Target, Sesamum chloroplastic polyphenol oxidase I: MGRVPPKSPCDGDKSGRTVEAPKLEAVEFPLKLDKVVKVLVPRPKKSRSKEEKDKEEEVLLISDIEVDTEKFVKFDVFVDEEENDYAKLAKAEYTGTFAQVPHKHETPLQIKTSRYLELTQQLEDLGVEDDDEILVTLVPRAGDITIGGIKIVYSPSNQ

Starting minibinder, 87 residues: NEEDKEYDIDEMYTDEDKALMIETMMEIVEEHRKLLSKEELEKVKNMSDEEKQELLYRFLQHIYRKGLEHQEIWEKELIKLVKKFVQ

The site spans target strands carrying Lys74, Asp76, Tyr94 to Ala99 and Arg115, and loops carrying Phe72, Leu89 and Val101 to His105. Binder helix 1 lies against the target's Phe72, Lys74 and Leu89, helix 3 meets Val101 to His103, and helix 4 reaches Thr97 to Ala99 and Arg115.

All structures and changes in binding here are computed, not measured. Each candidate is made from the parent, the best design so far, and its replacements carry forward only if it becomes the new parent.

## Candidate 1: L20S/E69D

Problem: Binder Leu20 rests on target Phe72, and binder Glu69 on target His103. How does L20S/E69D compare with the parent in predicted affinity?

Solution: It falls short, with no reliable bound arrangement. Serine probably covers the aromatic ring poorly, though the shorter aspartate may also contribute.

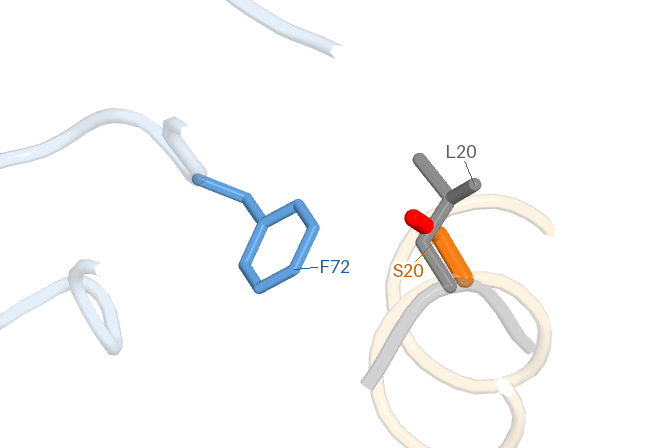
L20S is overlaid on the parent's pose near target Phe72, with the old side chain gray, the new one orange and target residues blue. Dashes in these pictures mark polar contacts in a single prediction; the text goes by what most predictions agree on, which may be fewer bonds.

## Candidate 2: L20V/E31Q/E75W

Problem: Binder Leu20 contacts target Phe72, Glu31 grazes target Tyr94, Gly96 and Thr97, and Glu75 forms a salt bridge with target Arg115. Does L20V/E31Q/E75W make a better binder?

Solution: No, it is predicted to make a far worse one, which cannot be placed with confidence. Tryptophan cannot keep the salt bridge and valine has less reach than leucine, so either could be responsible.

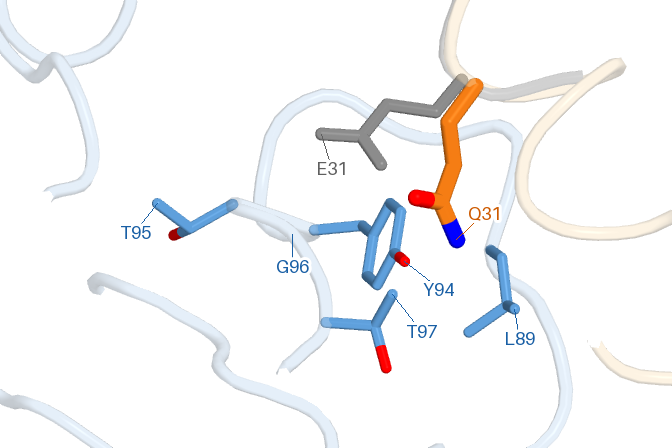
E31Q is overlaid on the parent's pose near target Tyr94 to Thr97.

## Candidate 3: L20F/W74V

Problem: Binder Leu20 leans on target Phe72, while binder Trp74 covers target Ala99 and Val101. Does L20F/W74V undermine what the parent does well?

Solution: Yes, predicted binding drops sharply, and no dependable pose emerges. Valine may leave the hydrophobic patch exposed, and phenylalanine may crowd its neighbors, but the effects cannot be separated.

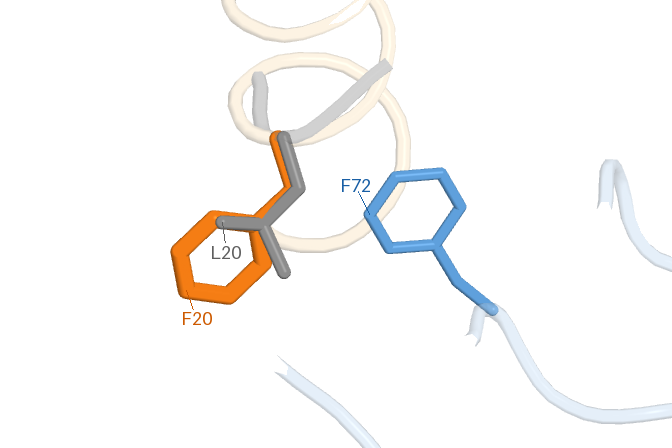
L20F is overlaid on the parent's pose beside target Phe72.

## Candidate 4: T24Y/E31T

Problem: Binder Thr24 sits against target Phe72 and Lys74, and binder Glu31 brushes target Tyr94, Gly96 and Thr97. Does T24Y/E31T outperform the parent?

Solution: No, they are predicted to perform alike, so the parent stays. Binder Tyr24 keeps both partners and adds target Ala99, while Thr31 just reaches target Tyr94. There seems to be room for a ring at position 24, without a net benefit in this pairing.

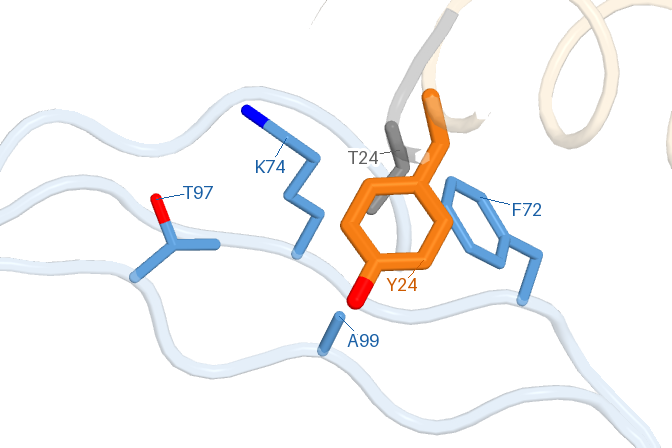
T24Y is shown with target Phe72, Lys74, Thr97 and Ala99.

## Candidate 5: E69K

Problem: Glu69, in a binder loop, lies against target His103. Compared with the parent, has E69K improved binding?

Solution: No, computed binding is on a par, and the parent is kept. Binder Lys69 retains that contact and forms a salt bridge with target Glu106, while binder Thr24 loses touch with target Phe72. Position 69 apparently accepts a long side chain of either charge.

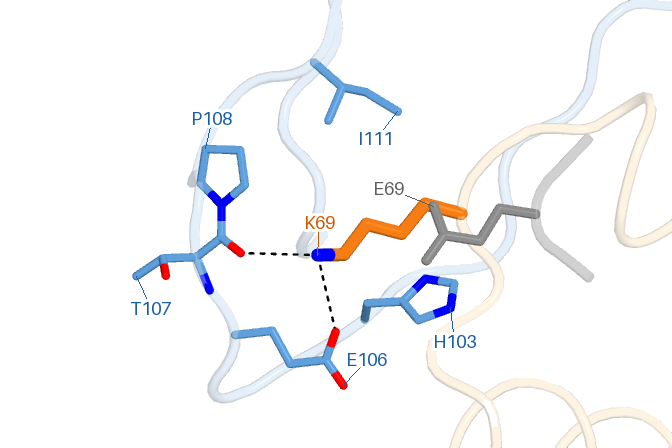
E69K is shown with target His103, Glu106 and nearby residues.

## Candidate 6: E72I

Problem: Glu72, on binder helix 4, makes only glancing contact with target Arg115. Is binding better after E72I, or not?

Solution: It is predicted to be worse, and the pose is uncertain. So faint a contact does not explain the decline. Glutamate may attract the arginine from a distance, or suit the helix better than branched isoleucine.

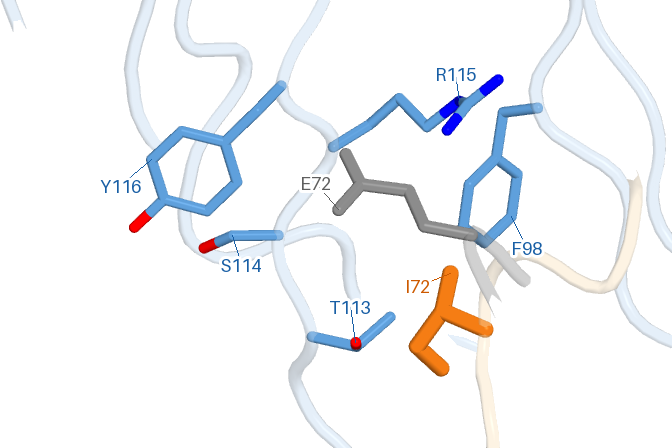
E72I is overlaid on the parent's pose near target Phe98, Arg115 and Tyr116.

## Candidate 7: L20I/E69Q/E72Y

Problem: Binder Leu20 meets target Phe72, Glu69 meets target His103, and Glu72 skims target Arg115. How does the affinity of L20I/E69Q/E72Y compare with the parent's?

Solution: Its predicted affinity falls short. Binder Ile20 and Gln69 keep the old partners, and Thr24 gains a hydrogen bond to target Lys74, but Tyr72 finds no lasting contact. The contacts leave the decline unexplained, although losing binder Glu72 is a plausible cause, given candidate 6.

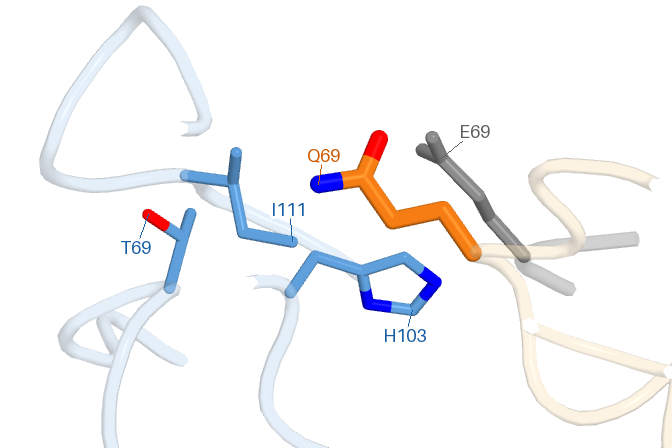
E69Q is shown with target Thr69, His103 and Ile111.

## Candidate 8: T24E/E31N/E75S

Problem: Binder Thr24 touches target Phe72 and Lys74, Glu31 grazes target Tyr94, Gly96 and Thr97, and Glu75 pairs with target Arg115. Does T24E/E31N/E75S make a better binder?

Solution: No, the prediction is far worse, with no trustworthy pose. As in candidate 2, the salt-bridging glutamate is gone, which may be costly. Placing a charge against target Phe72 could add to the penalty.

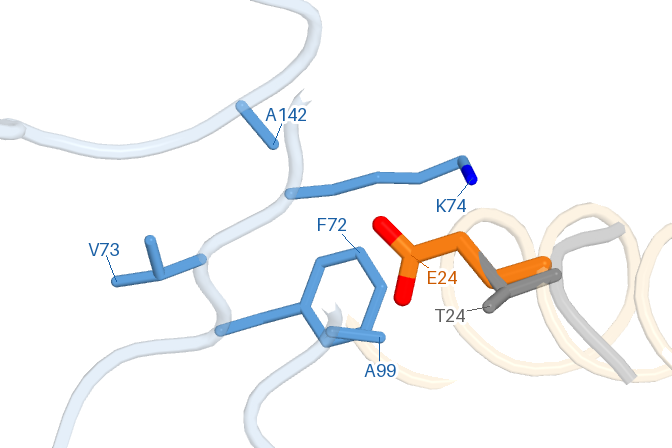
T24E is overlaid on the parent's pose near target Phe72, Lys74 and Ala99.

## Candidate 9: E27Q

Problem: Glu27, on binder helix 1, forms a salt bridge with target Lys74, rests on Leu89 and lies near the like-charged Asp76. Does E27Q undermine what the parent does well?

Solution: No, it builds on it in the prediction and becomes the parent. Binder Gln27 hydrogen-bonds to target Lys74, Asp76 and Tyr94 and nestles against Leu89, Tyr94 and Thr97. Binder Thr24 also gains a hydrogen bond to target Lys74. A neutral amide both donates and accepts hydrogen bonds, so it probably serves the lysine and the aspartate together while removing the repulsion.

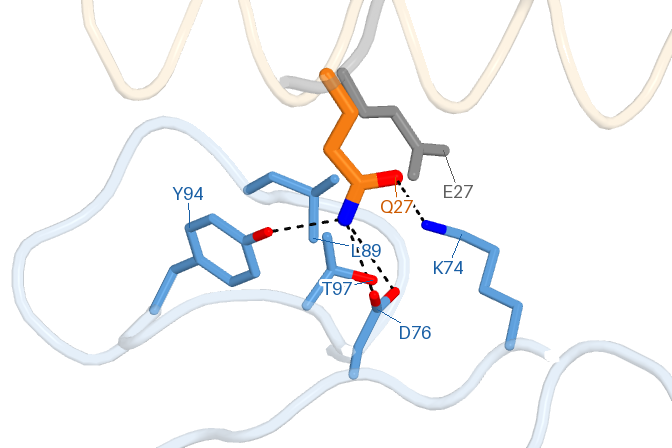
E27Q is shown with target Lys74, Asp76, Leu89, Tyr94 and Thr97.

## Candidate 10: T24E/Q71Y/E72V

Problem: Binder Thr24 hydrogen-bonds to target Lys74. Binder Gln71 bonds to the target backbone at Thr97 and Ala99 and touches Phe98 and Arg115, while binder Glu72 brushes target Arg115 and Tyr116. Does T24E/Q71Y/E72V outperform the parent?

Solution: No, it is predicted to underperform by a wide margin, and its placement is unresolved. Tyrosine is unlikely to reproduce glutamine's backbone hydrogen bonds. However, T24E and the loss of Glu72 both accompany earlier declines, so the cause may be shared.

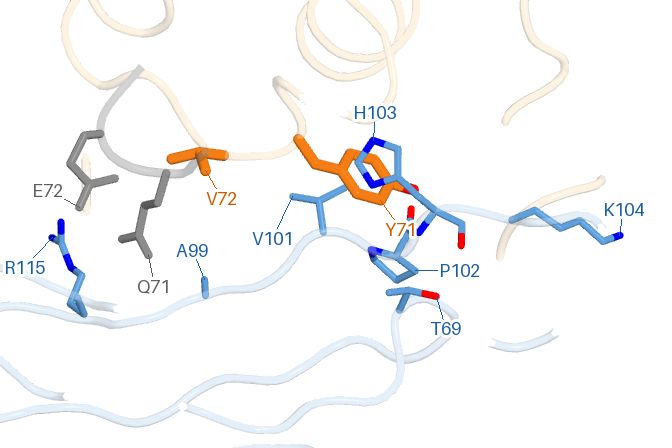
Q71Y/E72V is overlaid on the parent's pose near target Ala99, Val101, His103 and Arg115.

## Candidate 11: Q27I

Problem: Binder Gln27 hydrogen-bonds to target Lys74, Asp76 and Tyr94 and contacts Leu89 and Thr97. Has Q27I improved binding over the parent?

Solution: No, modelled binding has declined. Binder Ile27 still touches target Leu89 and Tyr94, but its side chain cannot hydrogen-bond, and binder Thr24 loses its bond to target Lys74. Hydrophobic contact alone seems a poor substitute for the polar network.

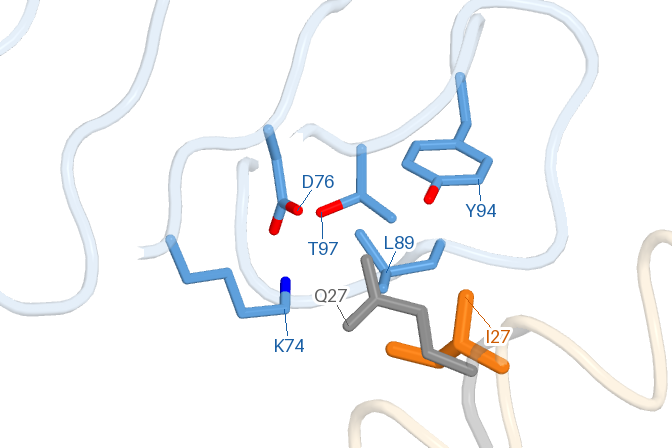
Q27I is shown with target Lys74, Asp76, Leu89, Tyr94 and Thr97.

## Candidate 12: Y13I/E31Q

Problem: Tyr13, in a binder loop, rests on target Pro102, and binder Glu31 now touches and hydrogen-bonds to target Tyr94. Is binding better after Y13I/E31Q, or not?

Solution: Yes, it is predicted to be better, and this becomes the parent. Binder Ile13 keeps target Pro102, while Gln31 lies on target Tyr94 and hydrogen-bonds to the Thr95 backbone. Binder Asp17 now reaches target Phe72, and Gln27 adds a bond to target Thr97. The new amide may help by donating a hydrogen bond, though neither replacement is tested alone.

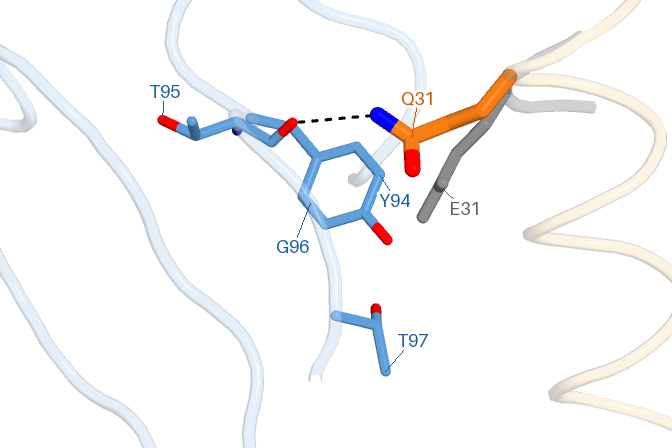
E31Q is shown with target Tyr94, Thr95, Gly96 and Thr97.

## Candidate 13: M12Y/D15K/D17N

Problem: Met12, in a binder loop, hardly reaches target Lys104. On binder helix 1, Asp15 has no consistent partner and Asp17 touches target Phe72. How does M12Y/D15K/D17N compare with the parent in affinity?

Solution: It is predicted to outperform the parent and takes its place. Binder Tyr12 lies against target Lys104, Asn17 keeps target Phe72, and Lys15 remains unpartnered. Binder Thr24 gains contact with target Phe72 and Gln27 with target Tyr94, while Ile13 leaves target Pro102. The ring may offer the lysine a broader surface, but removing the two acids could matter too.

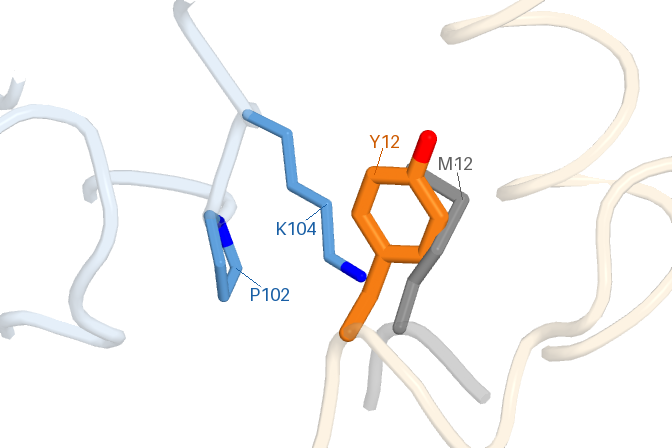
M12Y is shown with target Pro102 and Lys104.

## Candidate 14: E11R/L68Y/E72R

Problem: Binder Glu11 forms a salt bridge with target Lys104, the backbone of Leu68 hydrogen-bonds to target His103, and Glu72 skims target Arg115 and Tyr116. Does E11R/L68Y/E72R make a better binder?

Solution: No, it is predicted to make a far worse one. Neither new arginine holds a target contact, and Tyr68 only grazes target His103. Among other shifts, binder Tyr12 moves from target Lys104 to Glu70 and Pro102, and binder Asn17 leaves target Phe72. Positive charges facing the target's lysine and arginine are a likely cause, though L68Y may contribute.

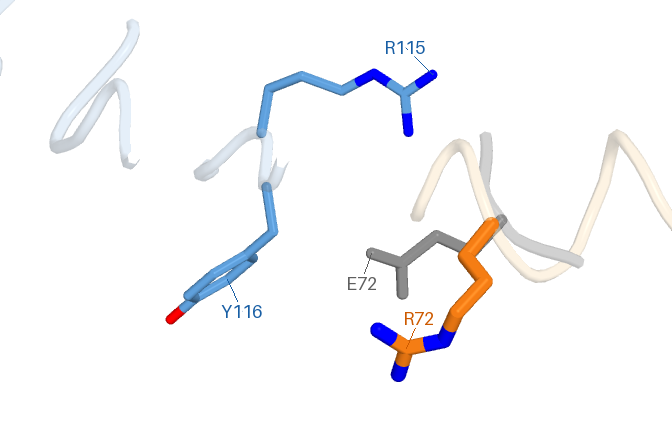
E72R is shown with target Arg115 and Tyr116.

## Candidate 15: Y12S/Q27F

Problem: Binder Tyr12 rests on target Lys104. Binder Gln27 hydrogen-bonds to target Lys74, Asp76, Tyr94 and Thr97 and touches Leu89. Does Y12S/Q27F undermine what the parent does well?

Solution: Yes, it severely undermines predicted binding. Binder Ser12 has no stable partner, and Phe27 lies on target Leu89 and Tyr94 without hydrogen bonds. Binder Gln31 loses target Tyr94 and Thr95, and Tyr64 trades target Val101 for Lys104. The bulky ring probably disrupts the polar network, although losing Tyr12 may also count.

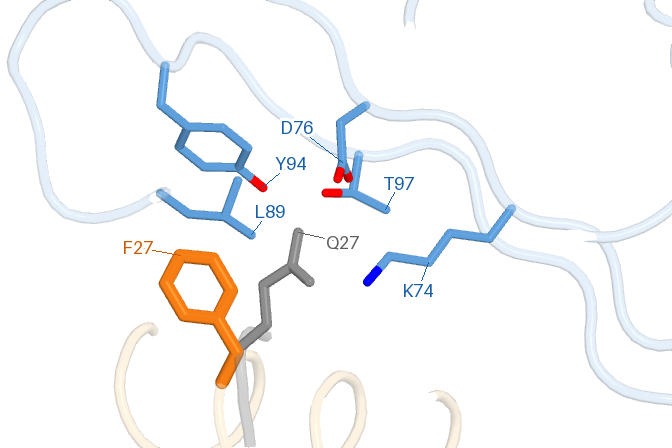
Q27F is shown with target Lys74, Asp76, Leu89, Tyr94 and Thr97.

## The resulting design

Candidate 13 is the best overall. It carries M12Y/Y13I/D15K/D17N/E27Q/E31Q, has a confidently modelled interface, and is predicted to bind far better than the starting design.

Its sequence: NEEDKEYDIDEYITKENKALMIETMMQIVEQHRKLLSKEELEKVKNMSDEEKQELLYRFLQHIYRKGLEHQEIWEKELIKLVKKFVQ

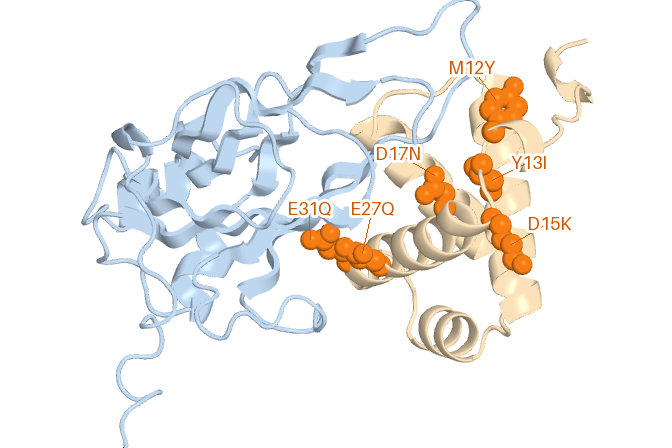
The final complex shows the target in pale blue and the binder in pale orange, with side chains that differ from the start as orange spheres.

## What this target wants

The predictions most clearly favor glutamine at binder position 27, bonding to target Lys74, Asp76, Tyr94 and Thr97. With support only from combined replacements, they also favor binder Gln31 beside the target's Thr95 backbone, Leu20 on target Phe72, and Glu11 and Tyr12 at target Lys104.

On binder helix 4, they favor keeping the Gln71 amide against the target backbone, the large Trp74 ring over target Ala99 and Val101, and glutamates at 72 and 75 near target Arg115. Of these, only position 72 is tested alone. Binder Met21, Ile63 and Tyr64 supply further packing but are never varied, and position 69 tolerates glutamate or lysine.

The predictions argue against an acidic or hydrophobic residue at binder position 27. More tentatively, they disfavor an acid at 24, smaller side chains at 20 and 74, and positive charges facing target Lys104 or Arg115.